Client: The target is a DUF503 domain-containing protein from bacteria, with this sequence: MAKMVILIGKIRVRLPYVHSLKEKRKTVKTLTARIIRHHGASVREVGAQELLQMMEIGFSLTTLSEMEARDMVYRIEQTIWNTIESEGELIKYETQCILPKVREN

The starting minibinder is: NLVDVSEEDENMIFDTAFETEDSSGEEIKEAVKELKGRLSDDITEDDIVDIMALQFPDILIKIAEAN

Backbone model:
């Protein structure tokens, strides 16, 4: 049977050189758009909206195996680093694989 | 539907989207046309708009209303 593995994750990034809401929004929207476009994930800002120098991004996507999910974790991490470069710090990157129960009767 | 967009061209598209966040649909259409001339030849205006809309979904409504 085909295996459906849902990858979910939360990304927390510190932006120590951001001093305006506009600067923060640019980075948030760039990272979000890249994760959507390059990896086909569902992505939203899920926290730290009130903090100028912090962003929290949540994502989810469907994979066909735990191995594919692990590969996607790595690829998404590269997208994060390529987006923040030397301007930010990846504080936390938590991921989980969910194996939904799909019963065939 | 799968357009090969270089990182340089993608950054230009994202920058344009952010610069036109508060613009009218007519201003966005003009910016897209100008941007297309600076990107790889195989990237269409529709491709540009689709990528911009990842950051600002309202752009689709604004452009539709300007047509």
């Amino acid at each position: 049977m085909a295996k459906m593995v849902i990858l979910i994750g939360k990304i927390r990034v510190r932006l120590p050189y951001v001093h305006s809401l506009k600067e923060k929004r640019k980075t948030v929207k760039t990272l979000t758009a890249r994760i959507i476009r390059h990896h086909g994930a569902s992505v939203r800002e899920v926290g730290a909206q009130e903090l100028l120098q912090m962003m929290e991004i949540g994502f989810s996507l469907t994979t066909l195996s735990e191995m594919e999910a692990r590969d996607m974790v790595y690829r998404i991490e590269q997208t994060i680093w390529n987006t923040i470069e030397s301007e930010g710090e990846l504080i936390k990157y938590e991921t989980q694989c969910i194996l939904p129960k799909v019963r065939e009767n | 539907n799968l357009v090969d967009v270089s990182e340089e061209d993608e950054n230009m598209i994202f920058d344009t989207a952010f610069e036109t966040e508060d613009s009218s649909g007519e201003e966005i259409k003009e910016a897209v046309k100008e941007l297309k001339g600076r990107l790889s030849d195989d990237i269409t205006e529709d491709d540009i708009v689709d990528i911009m809309a990842l950051q600002f979904p309202d752009i689709l409504i604004k452009i539709a209303e300007a047509n």

Consultant: All structures and binding outcomes here are computed predictions, and none is measured.

Client: The first variant combines V5L, F14L, E21D and L54F. The binder's Val5 rests on target Arg37, Phe14 on Ala33 and Arg34, and Leu54 on Ala33 and Arg37, while Glu21 forms a salt bridge with Arg25. Is this a gain or a loss for binding?

Consultant: Seemingly a large loss, with no reliable bound arrangement predicted. Phenylalanine may crowd position 54, or the shorter aspartate may fall short of target Arg25, but neither is tested alone. The starting design remains our template, the best so far.

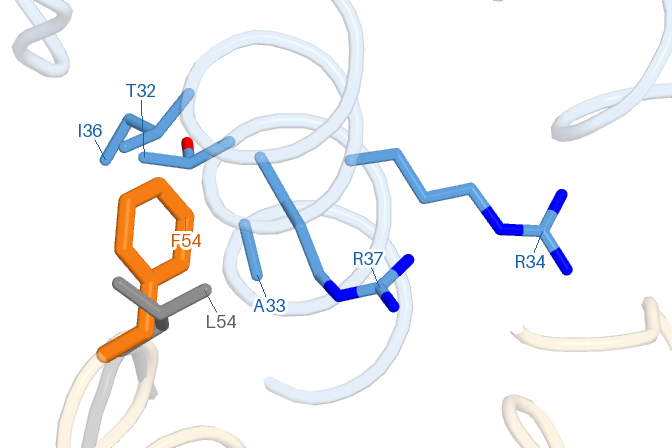
L54F, with the variant overlaid on the earlier pose near target Ala33 and Arg37, shows the old side chain in gray, the new one in orange and target residues in blue. Each close-up shows one of several predicted models, with close polar atoms joined by dashes; a bond that most other predictions lack is treated as absent in the text.

Client: Next come E7R, D15L, L54M and F56H. Binder Glu7 grazes target Arg34, Asp15 pairs with Lys26, Leu54 covers Ala33 and Arg37, and Phe56 lies against Lys29. What do they do to binding?

Consultant: They weaken predicted binding, and the placement becomes uncertain. Removing two acids and adding an arginine plausibly suits this positively charged surface poorly. The template stays.

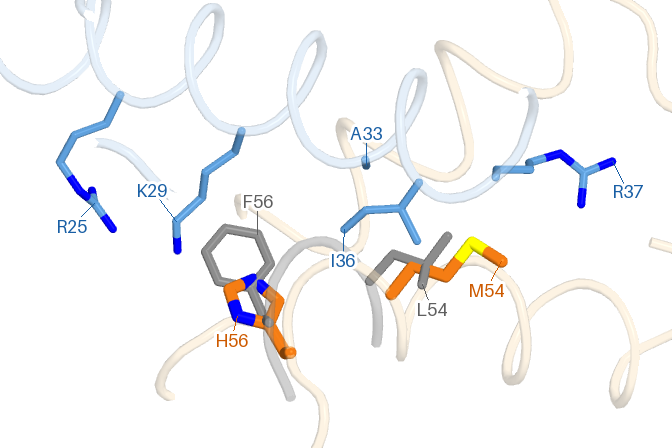
L54M and F56H are shown with target Lys29, Ala33 and Arg37.

Client: What happens to affinity with N11Q, F14Y, F18G and E21D? Binder Asn11 hydrogen-bonds to target Arg34, and Phe18 lies across Lys22, Arg25 and Lys26. Phe14 and Glu21 have their starting contacts.

Consultant: Predicted affinity falls sharply, and no convincing complex emerges. Glycine may loosen the binder's first helix, and Glu21 is again shortened, though the blame cannot be divided. We keep the template.

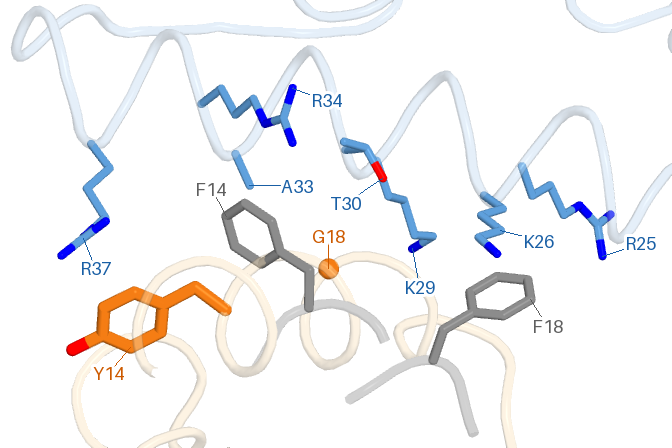
F14Y and F18G appear with target Arg25, Lys26, Ala33 and Arg34.

Client: Is N11Q alone, changing the binder's hydrogen-bond partner for target Arg34, a gain or a loss?

Consultant: A gain, the predictions say, so this becomes the template. Binder Gln11 makes the same hydrogen bond, and its longer arm may present the amide at a more comfortable distance. A helpful substitution can evidently hide inside a losing combination.

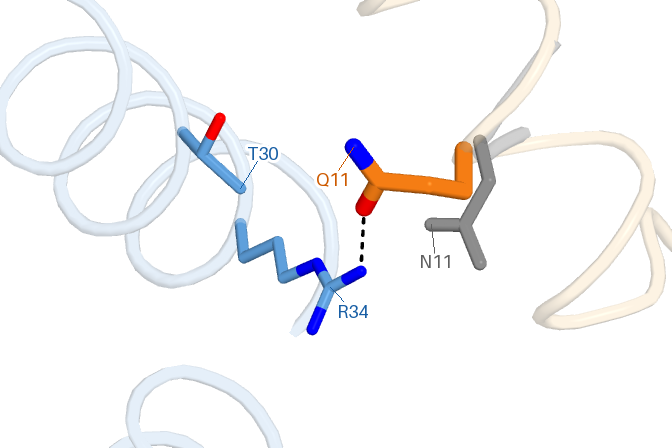
N11Q is shown beside target Thr30 and Arg34.

Client: What does F18Q do to binding? It replaces the ring on the binder's first helix that spans target Lys22, Arg25 and Lys26.

Consultant: It weakens modelled binding, so we leave it out. Binder Gln18 touches only target Lys26, and binder Asp15 loses its salt bridge to that lysine. Glutamine may be disturbing the neighboring charge pair.

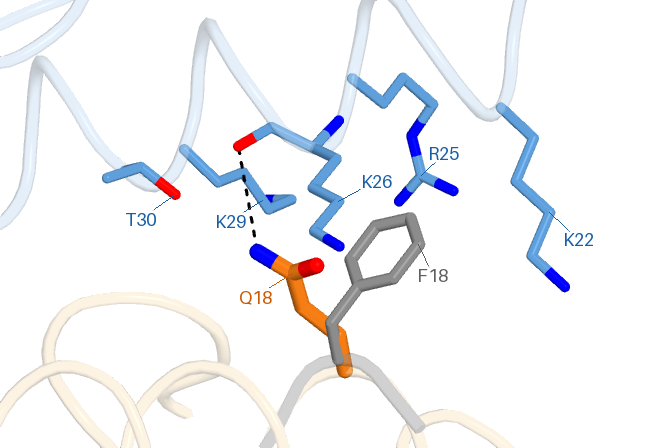
F18Q appears with target Lys22, Arg25 and Lys26.

Client: What happens to affinity when F18D and E21K replace that same ring and the binder's loop glutamate, which pairs with target Arg25?

Consultant: Expected affinity drops steeply, with no dependable docking. Lysine puts a positive charge where the binder met target Arg25, so repulsion is a reasonable guess, although aspartate may also unsettle the helix. The template is unchanged.

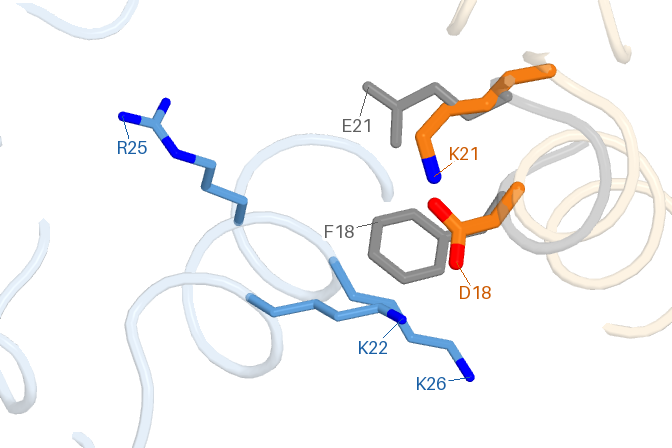
F18D and E21K are drawn with target Lys22, Arg25 and Lys26.

Client: Now take E7L, F14L, Q55A and F56Y. Binder Glu7 brushes target Asn82, and Phe14 covers Ala33 and Arg34. Gln55 and Phe56 both lean on target Lys29, with Gln55 adding a backbone hydrogen bond. Gain or loss?

Consultant: A predicted gain, and all four enter the template. Binder Leu7 lightly touches target Arg34, His38 and Asn82, while Leu14 skims Thr30, Ala33 and Arg34. Ala55 and Tyr56 keep the contacts with target Lys29, including the backbone bond, which needs no glutamine side chain. Binder Glu10 now also packs against target Arg34, and binder Asp22 gains a salt bridge to target Lys22. Smaller side chains may let the surfaces settle together, but no single substitution can take the credit.

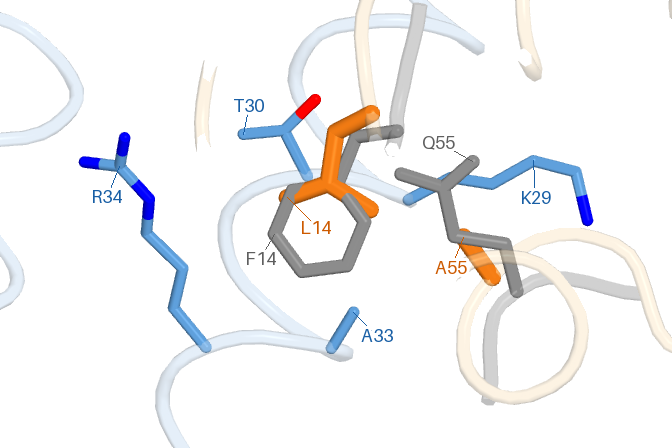
Q55A and F14L are shown with target Lys29, Thr30, Ala33 and Arg34.

Client: What do E10D, Q11L, L54I and Y56L do to binding? Binder Glu10 forms salt bridges with target Arg34 and Arg37 and a hydrogen bond with His38. Gln11 bonds to Arg34, Leu54 sits on Ala33 and Arg37, and Tyr56 on Lys29.

Consultant: They greatly weaken computed binding and leave the pose unresolved. Aspartate has less reach than glutamate, and a leucine side chain cannot hydrogen-bond, so the polar network around target Arg34 may unravel. The template stands.

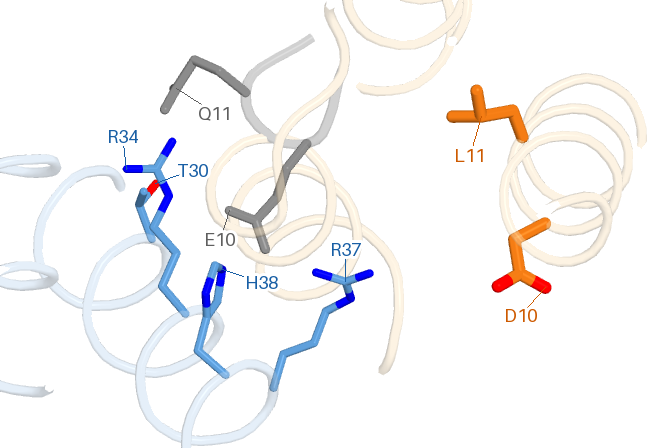
E10D and Q11L are overlaid on the earlier pose beside target Arg34, Arg37 and His38.

Client: What happens to affinity with I51Y? Ile51, on the binder's third helix, packs against target Arg37.

Consultant: Predicted affinity falls a long way, so isoleucine stays. Binder Tyr51 still lies against target Arg37, so the contacts do not explain the drop. Perhaps the larger ring fits poorly between the arginine and the binder's own helices.

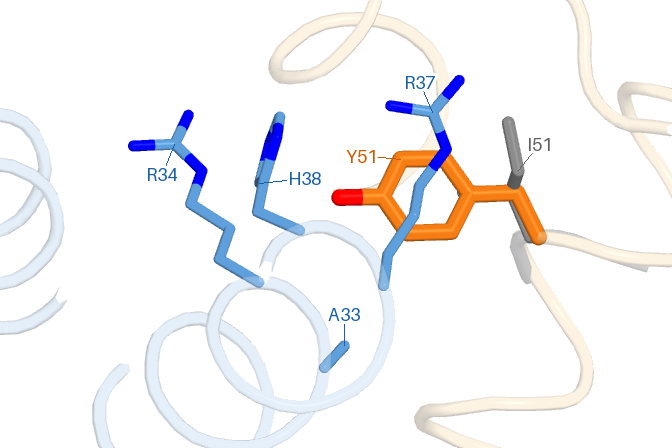
I51Y appears with target Ala33, Arg34, Arg37 and His38.

Client: Are V5L and F18A a gain or a loss? Binder Val5, in a loop, touches target Arg37, and Phe18 now rests on Lys22 and Lys26.

Consultant: Seemingly a gain in the modelled complex, and both join the template. Binder Leu5 stays on target Arg37, Ala18 touches Lys26, and Leu7 settles against Asn82, although binder Asp22 loses its salt bridge to target Lys22. The ring is therefore dispensable in this setting. Alanine favors helices and, unlike glutamine earlier, leaves binder Asp15 paired with target Lys26, but the benefit could equally come from Leu5.

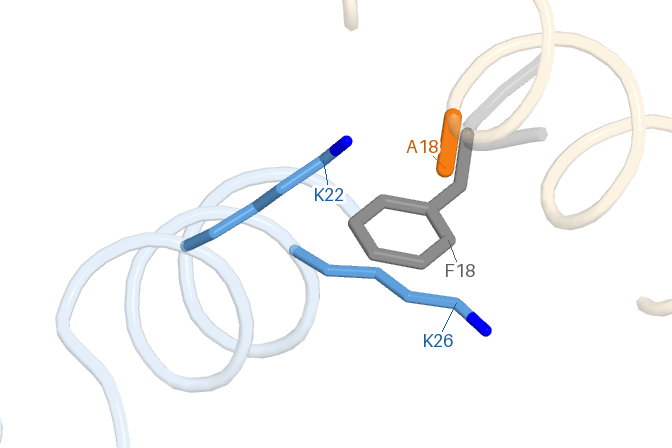
F18A is shown with target Lys22 and Lys26.

Client: What do L2N and T20V do to binding? Binder Leu2 touches target Arg37, while Thr20 has no lasting contact with the target.

Consultant: Nothing notable; predicted binding holds steady, and we retain the template. Neither new residue engages the target consistently, and binder Leu7 slips off target Asn82. Those lost contacts appear to matter little.

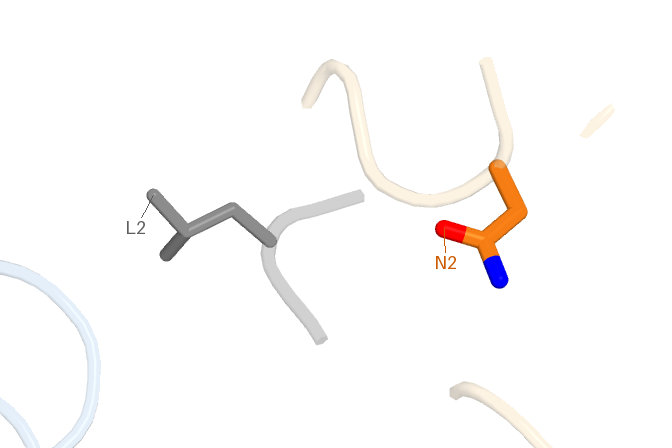
L2N is shown with the old binder overlaid on the new pose and no target residue near enough to draw.

Client: What happens to affinity with Q11N, L14Y and L54E? Binder Gln11 bonds to target Arg34, Leu14 skims Thr30, Ala33 and Arg34, and Leu54 covers Ala33 and Arg37.

Consultant: Computed affinity falls heavily, so none is kept. Binder Asn11 retains the hydrogen bond, Tyr14 packs more fully, and Glu54 gains a salt bridge to target Arg37. However, binder position 54 leaves target Ala33, and binder Leu2 leaves target Arg37. Putting a charge beside the nonpolar alanine may cost more than the bridge repays, and Q11N also undoes an earlier gain.

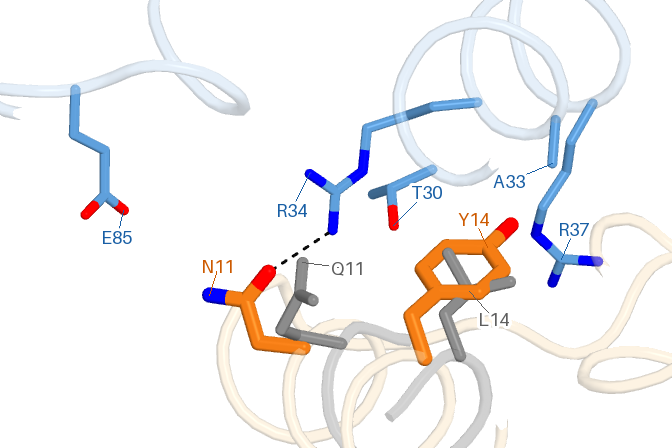
L14Y and Q11N appear with target Thr30, Ala33 and Arg34.

Client: Consider L7M, Q11R, A18R and E21S. Binder Leu7 meets target Asn82, Gln11 bonds to Arg34, Ala18 touches Lys26, and Glu21 pairs with Arg25. Gain or loss?

Consultant: A large predicted loss, without a trustworthy pose. The new arginines would probably face the target's own positive charges, and serine cannot maintain a salt bridge. The template carries on.

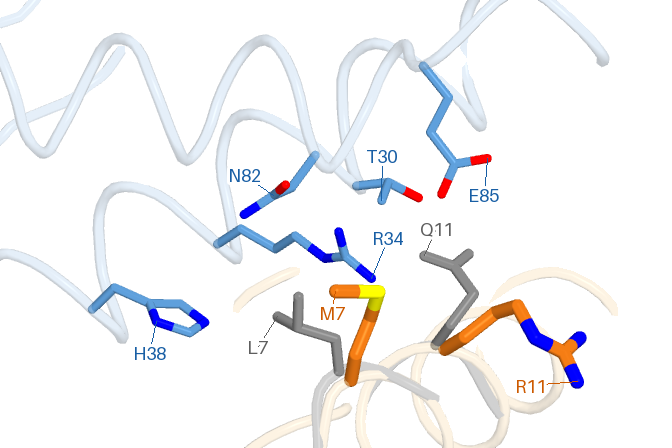
L7M and Q11R are overlaid on the earlier pose near target Arg34, His38 and Asn82.

Client: What do L7F, Q11R, E21P and A55L do to binding? The first three replace the binder's partners for target Asn82, Arg34 and Arg25, and Ala55 sits against target Lys29.

Consultant: They weaken expected binding severely, and the binder finds no clear placement. As in the previous variant, arginine arrives at binder position 11 and the acid at 21 disappears, suggesting a shared electrostatic problem. The bulkier residues could contribute too. We stay with the template.

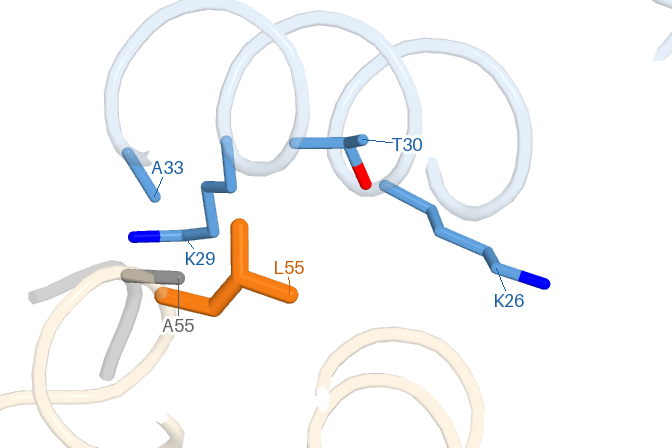
A55L is overlaid on the earlier pose near target Lys26, Lys29 and Thr30.

Client: What happens to affinity with N1S, L2N and S40P? All are in binder loops, and only Leu2 has a steady target contact, with Arg37.

Consultant: Predicted affinity rises, and all three go into the template. None of the new residues holds on to the target, so contacts offer no explanation. Proline might stiffen its loop, but that is conjecture.

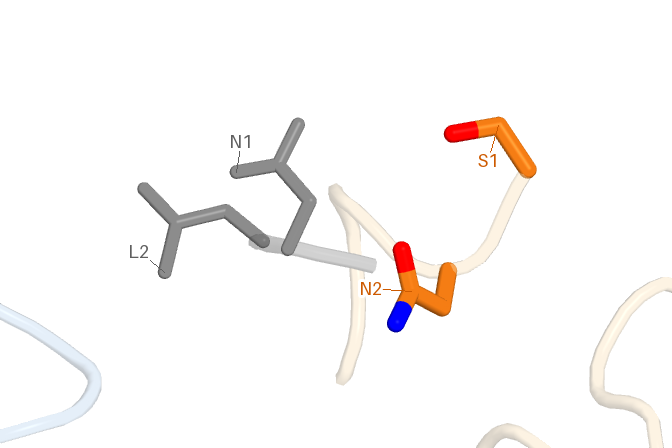
L2N and N1S are shown with the old binder overlaid on the new pose and no target residue within drawing range.

Client: Are L5M, D15Q, I51E and L54Y a gain or a loss? Binder Leu5 grazes target Arg37, Asp15 pairs with Lys26, Ile51 packs against Arg37, and Leu54 against Ala33 and Arg37.

Consultant: Seemingly a large loss, with no credible complex predicted, so the template holds. The variant neutralizes the partner of target Lys26 and puts charge and bulk into the binder's nonpolar patch, any of which could hurt.

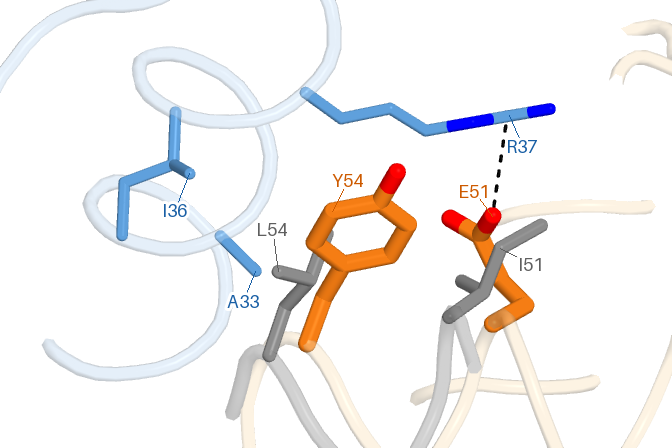
L54Y and I51E appear with target Ala33, Ile36 and Arg37.

Client: Which design is best overall?

Consultant: The one carrying N1S, L2N, V5L, E7L, N11Q, F14L, F18A, S40P, Q55A and F56Y. It has a confidently modelled interface and is predicted to bind far better than the starting design: SNVDLSLEDEQMILDTAAETEDSSGEEIKEAVKELKGRLPDDITEDDIVDIMALAYPDILIKIAEAN

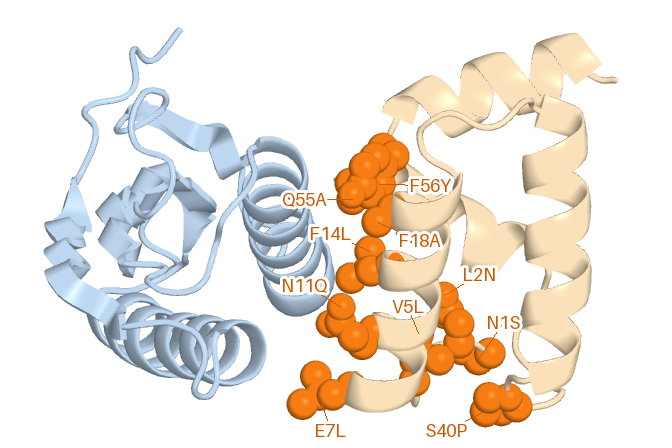
The final complex shows the target in pale blue, the binder in pale orange and the side chains that differ from the start as orange spheres.

Client: What does this target want from a binder?

Consultant: The predictions favor acids facing its basic helical surface: binder Glu10 for target Arg34, Arg37 and His38, Asp15 for Lys26, and Glu21 for Arg25. At binder position 11 they prefer glutamine to asparagine for bonding to target Arg34.

They also favor moderate nonpolar side chains, with binder Ile51 against target Arg37 and Leu54 over Ala33 and Arg37. Binder Ala55 and Tyr56 meet target Lys29, Leu7 meets Asn82, and small residues can serve at binder positions 14 and 18.

They disfavor tyrosine at binder position 51 and glutamine at 18, each tested alone. Evidence from combinations also argues against adding positive charge at the interface, shortening or removing those three acids, and replacing Leu54.